User: What surface of the chemotaxis protein CheW from Eubacteriales does this minibinder cover?

Target: MAAEVSKQYIIIYLNNIPHAIEIKYIESIIVMQNITRIPKAQSYFKGVINLRGDVVPVMSLRLRLKMDECDYTNSTRIIILKLEEHGAPVGVIVDAVKEVISLDDSDIEKLSYDETEEKASNSLGIGKYKDELISILNVPSIIGGEKKND

Starting binder: NEPPVTREEAYQALREFYEAHNRYMAQLENGEDPDGLGPITEEQFDRISDRAMDLFFRLFNQQ

The two are predicted to dock like this:
């Protein structure tokens, strides 16, 4: 039956540009709440929230990907991400969440990277959906403490 | 030079920062000490904040 799996992704927007996050990394999606700033933190590290008694770090995905920040709106969301291997949640701020889609391997063109470059890249590849090109986000690289930038 | 930061160390530092932040803000706003732990100085709060920032920056950029 449908044992052959396409992976599921949530489409999010940053500056009206669609990006995809694989659902396996998503613990929850919440509305914006007050974020407690840490003085002198990197601009993308917005601070922490208290999520049901857990202190969760929150970053701006726009700034993490070197885009300009924008004012928050009623569409702004915090996506709580969790790497299976690490277990600790990290929140990322996105401009909006649109829909869940399914992509299989034929819908995705991987970028021509070796293994080391792939681990450091913020994108795993480009998905094609409804004639749009959608960057597939490399969640482990974004929230997993990959190599530091020079 | 520095040893790798564990996620446990970084998240503990965030929890300490959050608790210190709440105490420090309560002091500034109301002069209160809700936990009875005594006042937290600006210098102490800055050290706790700097440690949390440092550990989390290292975690995100070292591994």
């Amino acid at each position: 039956m449908a044992a052959e799996v396409s992976k599921q992704y949530i489409i999010i927007y940053l500056n009206n540009i669609p990006h995809a996050i694989e659902i396996k990394y998503i613990e929850s999606i919440i509305v914006m709440q007050n974020i407690t700033r840490i003085p002198k933190a990197q601009s993308y590290f917005k601070g922490v929230i208290n999520l049901r008694g857990d202190v969760v770090p929150v970053m701006s995905l726009r700034l993490r990907l070197k885009m300009d920040e924008c004012d928050y709106t009623n569409s702004t969301r915090i996506i709580i991400l969790k790497l299976e291997e690490h277990g600790a949640p990290v929140g990322v701020i996105v401009d909006a969440v649109k829909e869940v889609i399914s992509l299989d391997d034929s819908d995705i063109e991987k970028l021509s990277y070796d293994e080391t470059e792939e681990k450091a890249s913020n994108s795993l590849g480009i998905g094609k959906y409804k004639d749009e090109l959608i960057s597939i986000l490399n969640v482990p690289s974004i929230i997993g403490g990959e190599k530091k930038n020079d | 030079n520095e040893p790798p930061v564990t996620r446990e160390e970084a998240y503990q530092a965030l929890r300490e920062f959050y608790e210190a932040h709440n105490r420090y803000m309560a002091q500034l706003e109301n002069g209160e000490d809700p936990d009875g732990l005594g006042p937290i100085t600006e210098e102490q709060f800055d050290r706790i904040s700097d440690r949390a920032m440092d550990l989390f920056f290292r975690l995100f950029n070292q591994q």

Model: Its two helices cover a largely nonpolar patch, including the target's strand residues Val48, Val55, Pro57 and Met59, the loops around Thr36 to Phe45 and Ala88, and helical Ile143. All structures and binding outcomes here are computed, not measured.

User: What does p.Leu14Ile + p.Leu59Ala do to the binder?

Model: The pair is predicted to diminish binding sharply, leaving no reliable pose. The binder's Leu14, in the first helix, rests on the target's Val48 and Pro57, while its Leu59 has no lasting target contact. Isoleucine's branching may fit poorly, or alanine may loosen the binder's fold.

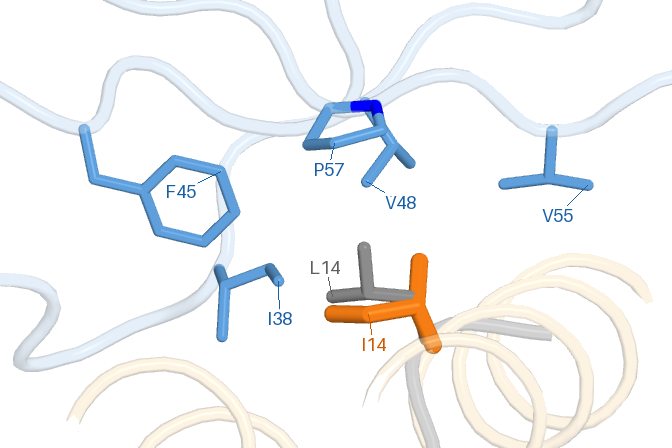
The p.Leu14Ile edit near the target's Val48 and Pro57, with the old side chain gray, the new one orange and target residues blue. These views use one predicted model apiece and draw its polar contacts as dashes; some don't hold up in repeat predictions, and the text doesn't count them.

User: And p.Tyr11Ile?

Model: The modelled interaction gets weaker, and the binder's placement becomes uncertain. Tyr11, in the first helix, lies against the target's Pro57 and Ala88 and hydrogen-bonds to the backbone of Pro89. Isoleucine has neither the ring nor the hydroxyl, which probably explains the loss.

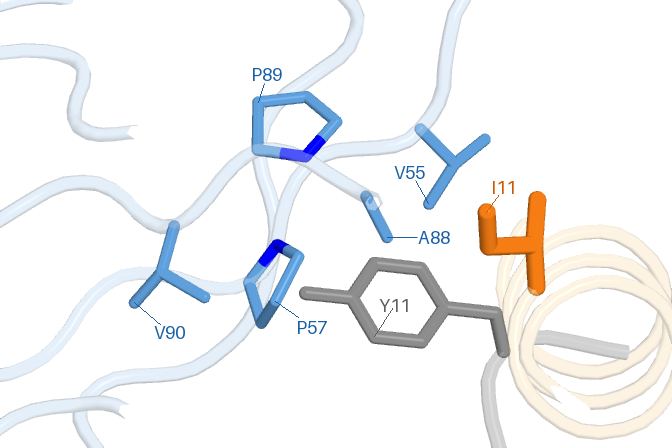
The p.Tyr11Ile edit beside the target's Pro57, Ala88 and Pro89.

User: What about p.Tyr18Arg + p.Phe56Met?

Model: The modelled interaction gets much weaker, with no dependable pose. Tyr18 in the first helix covers the target's Thr36, Asn50 and Val55, and Phe56 in the second meets the target's Phe45 and Pro57. Flexible chains may replace these flat rings poorly, though either edit could be responsible.

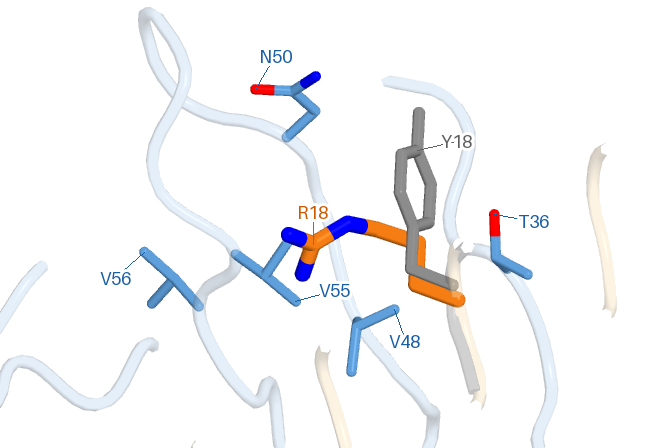
The p.Tyr18Arg edit near the target's Thr36, Asn50 and Val55, overlaid on the earlier pose.

User: How does p.Tyr11Pro fare?

Model: It is predicted to diminish binding, and no clear pose emerges. Like isoleucine, proline cannot supply tyrosine's hydrogen bond to the target's Pro89, and it may also distort the helix.

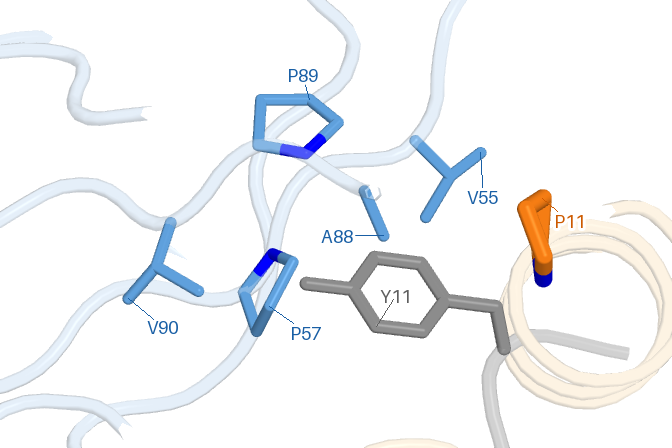
The p.Tyr11Pro edit beside the target's Pro57, Ala88 and Pro89.

User: What happens with p.Arg7Glu + p.Phe60Leu?

Model: Together they are predicted to boost binding, so this variant becomes the best design so far. Glu7, in the first helix, settles against the target's Ala88, which arginine only grazes. Leu60, in the second, keeps the target's Met59 but gives up Ile143, and the binder's Phe56 now also reaches Met59. A smaller residue at 60 may let the helix reseat, but the edits' shares cannot be separated.

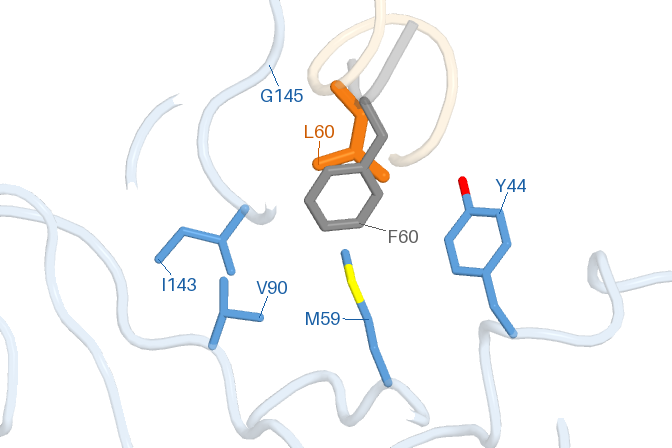
The p.Phe60Leu edit near the target's Met59 and Ile143.

User: On that background, what about p.Tyr18Leu + p.Phe56Tyr?

Model: The modelled interaction gets far weaker and the pose is unresolved. Leucine offers less surface than Tyr18 to the target's Thr36, Val48, Asn50 and Val55. Tyrosine at 56 could push a hydroxyl among the target's nonpolar Phe45, Pro57 and Met59. Either might be costly.

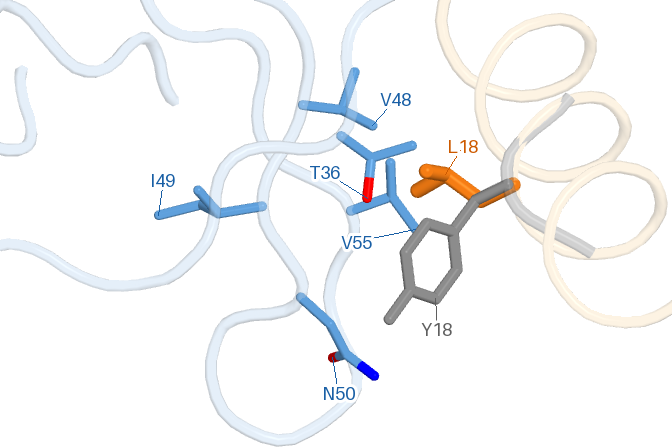
The p.Tyr18Leu edit near the target's Thr36, Val48, Asn50 and Val55, overlaid on the earlier pose.

User: And p.Phe57Met + p.Asn61Asp?

Model: The modelled interaction gets stronger, and both second-helix edits carry forward. Met57 keeps the target's Tyr44 and Phe45 while releasing Ala41 and Gln42. Asp61 gains a backbone hydrogen bond with the target's Lys147, where asparagine has no stable contact. That bond may help, though neither edit is isolated here.

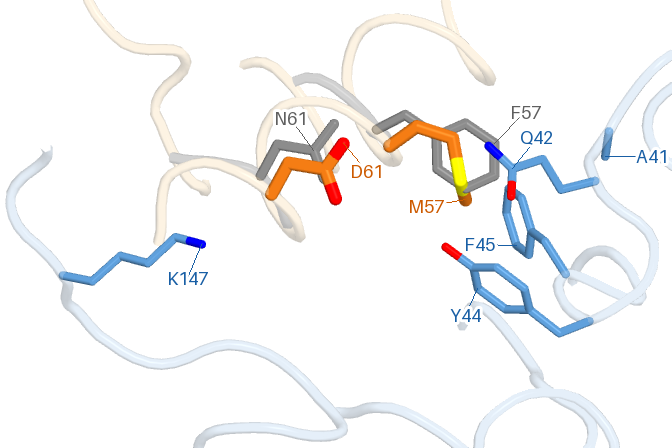
The p.Phe57Met + p.Asn61Asp edits with the target's Tyr44, Phe45 and Lys147.

User: What does p.Met53Leu do?

Model: This single edit is predicted to boost binding and joins the best design so far. Leu53, in the second helix, retains methionine's contacts with the target's Lys40 and Ala41 and adds Phe45. Its compact, less flexible side chain probably fills this nonpolar corner more snugly.

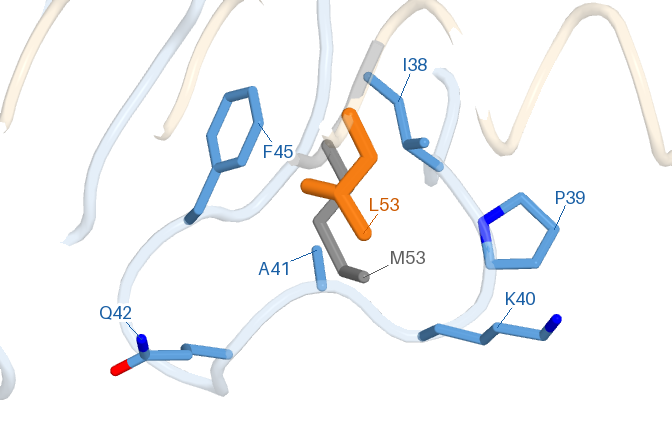
The p.Met53Leu edit among the target's Lys40, Ala41 and Phe45.

User: How about p.Glu7Arg + p.Leu14Tyr?

Model: This variant is predicted to diminish binding. Arg7 still meets the target's Ala88, but Tyr14 trades the target's Val48 for Val55 while keeping Pro57, and the binder's Leu60 loses the target's Met59. The larger ring may shift the binder, although the charge reversal could also matter.

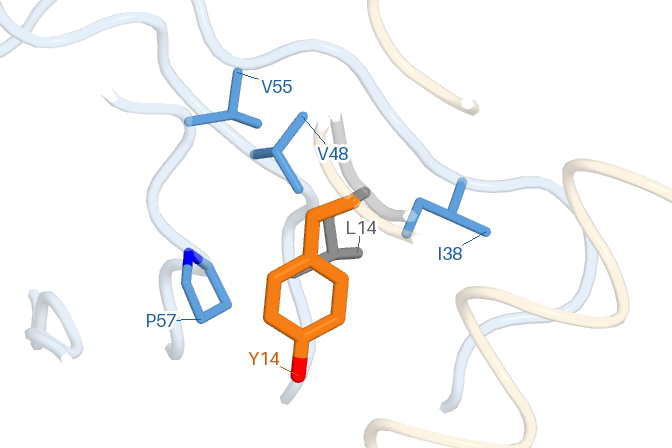
The p.Leu14Tyr edit near the target's Val48, Val55 and Pro57.

User: And p.Glu7Asp + p.Asp50Asn?

Model: Predicted binding stays about the same, so neither edit is kept. Asp7 still touches the target's Ala88. Neutral Asn50, in the binder's second helix, loses the salt bridge to the target's Lys40, suggesting that this bridge is dispensable or its loss is offset.

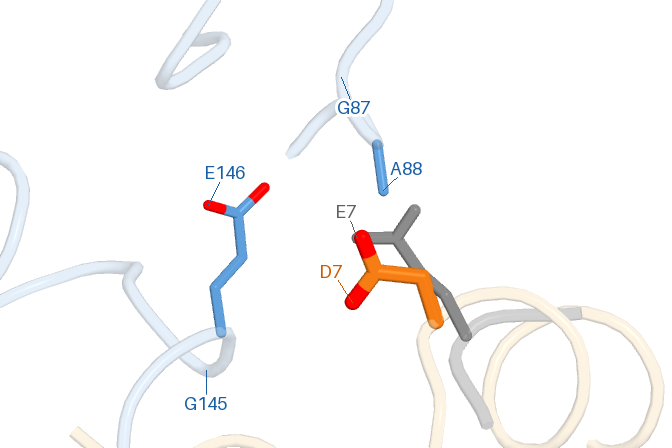
The p.Glu7Asp edit beside the target's Gly87 and Ala88.

User: What comes of p.Tyr18Phe + p.Asp61Gln?

Model: The modelled interaction gets weaker. Phe18 touches the same target residues as tyrosine, and Gln61, like aspartate in the best design so far, only brushes the target near Glu146. The contacts do not explain the decline.

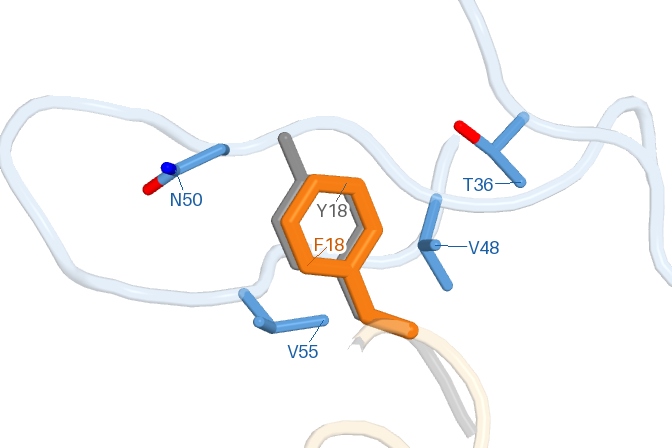
The p.Tyr18Phe edit with the target's Thr36, Val48, Asn50 and Val55.

User: What about p.Leu60Asp?

Model: It is predicted to diminish binding. Leu60 rests on the target's Met59 and shares a backbone hydrogen bond with Gly145. Aspartate loses both and forms a salt bridge with the target's Arg64, apparently a poor exchange for nonpolar packing.

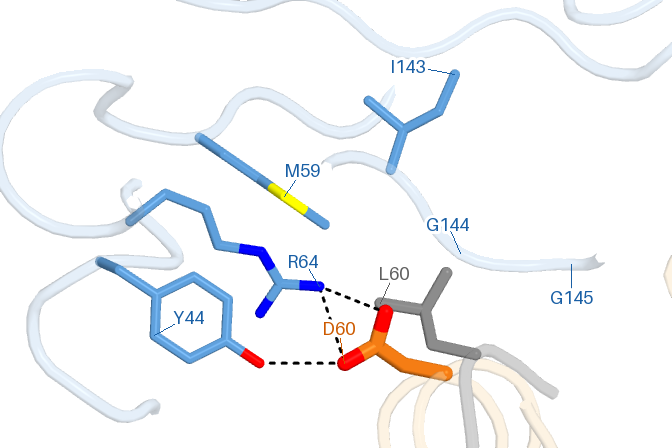
The p.Leu60Asp edit near the target's Met59, Arg64 and Gly145.

User: And p.Asp61Asn?

Model: The modelled interaction is essentially unchanged, and Asp61 stays. Aspartate only skims the target's Glu146 and asparagine makes no persistent contact, so the charge here seems to matter little.

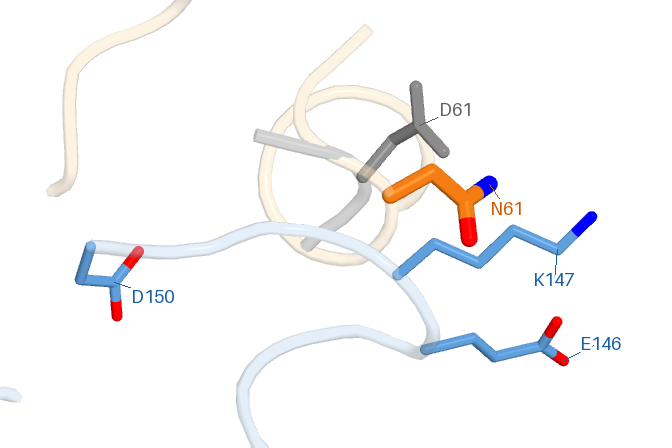
The p.Asp61Asn edit near the target's Glu146 and Lys147.

User: How does p.Tyr11Asp + p.Met57Phe fare?

Model: The modelled interaction gets much weaker, with no trustworthy pose. Met57 touches the target's Phe45, but earlier designs accommodate phenylalanine there. Suspicion therefore falls on Asp11, which replaces the ring against the target's Pro57 and Ala88 with a short, charged group.

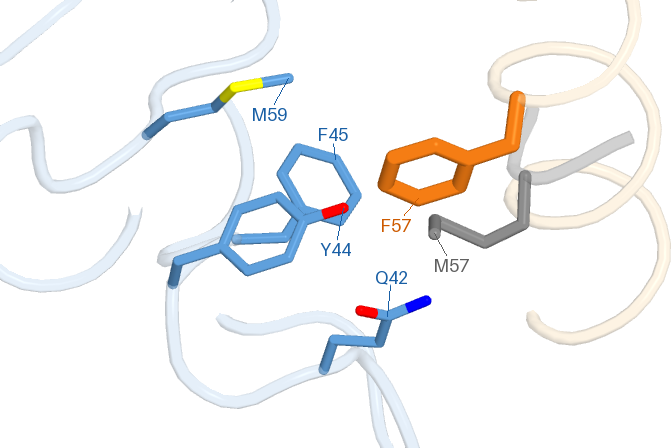
The p.Met57Phe edit near the target's Tyr44 and Phe45.

User: What does p.Leu14Asp do?

Model: It is predicted to diminish binding severely, and the binder finds no settled position. Replacing leucine against the target's Val48 and Pro57 would bury a charge on nonpolar surface, a likely cause.

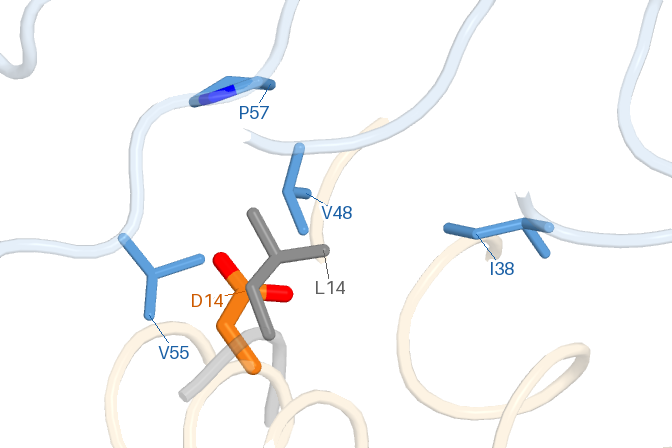
The p.Leu14Asp edit near the target's Val48 and Pro57.

User: And p.Leu60Ile + p.Gln63Ile?

Model: The pair is predicted to boost binding and becomes the best design so far. Ile60 moves from the target's Met59 to Gly144 and Gly145, preserving the backbone hydrogen bond. At the binder's tail, Gln63 only grazes the target's Leu83 and Lys147, whereas Ile63 nestles against Leu83, Pro140, Ile143 and Gly144. This added nonpolar packing plausibly helps, though neither edit appears alone.

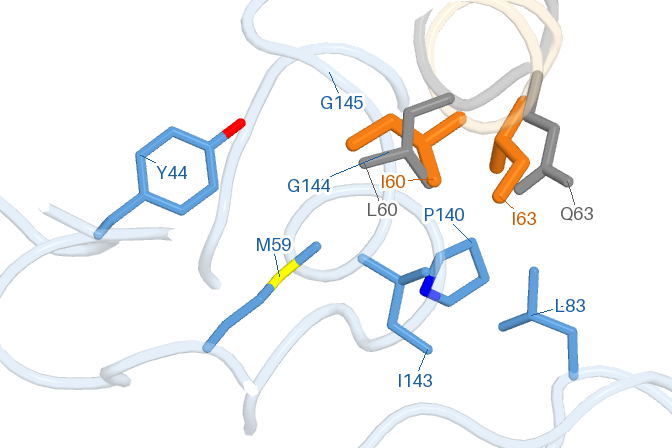
The p.Leu60Ile + p.Gln63Ile edits with the target's Leu83, Pro140, Ile143, Gly144 and Gly145.

User: What about p.Tyr11Thr + p.Ile60Pro?

Model: The modelled interaction gets far weaker, and no convincing pose remains. Threonine is probably too short to reproduce Tyr11's contacts with the target's Pro57, Ala88 and Pro89. Proline may disrupt the second helix where it meets the target's Gly145. Both could contribute.

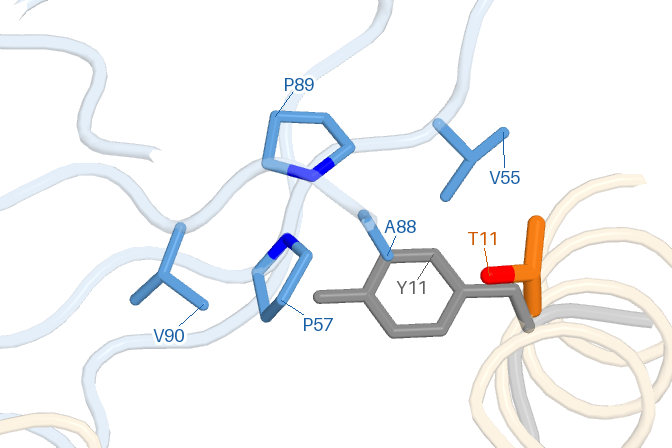
The p.Tyr11Thr edit near the target's Pro57, Ala88 and Pro89, overlaid on the earlier pose.

User: Which design is best overall?

Model: The one carrying p.Arg7Glu + p.Met53Leu + p.Phe57Met + p.Phe60Ile + p.Asn61Asp + p.Gln63Ile. Its modelled interaction is much stronger than the starting binder's, and its interface is predicted with confidence.

Final binder: NEPPVTEEEAYQALREFYEAHNRYMAQLENGEDPDGLGPITEEQFDRISDRALDLFMRLIDQI

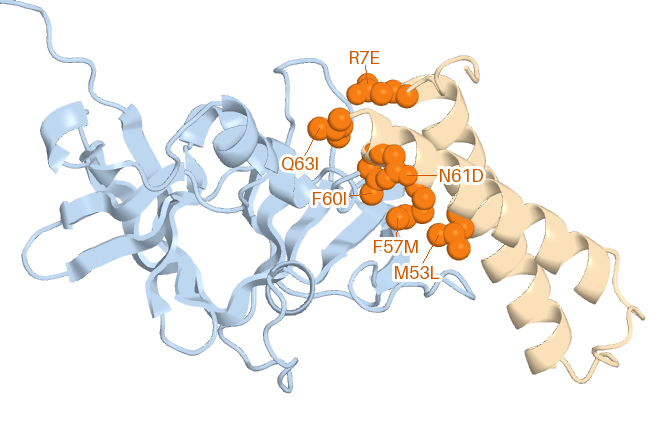
The final complex, with the target pale blue, the binder pale orange and side chains that differ from the start as orange spheres.

User: What does this target want from a binder?

Model: The predictions favor keeping the first helix's anchors: Tyr11 for packing and hydrogen bonding at the target's Pro89, Leu14 against the target's Pro57, and Tyr18 across the target's Val48, Asn50 and Val55. Phe17 also makes broad contact but is never varied. The evidence for Tyr18, and for Phe56 in the second helix, comes only from paired edits.

They also favor medium-sized nonpolar side chains toward the binder's end, most clearly Leu53 by the target's Phe45. With less certain individual credit, they favor Met57, Ile60 and Ile63, the last reaching the target's Leu83 and Ile143. An acidic residue at binder position 7 appears compatible, while the charges at 50 and 61 seem less important. The predictions argue against aspartate at the nonpolar positions 14 and 60, proline at the helical contacts tried, and giving up the rings at 11 and 18.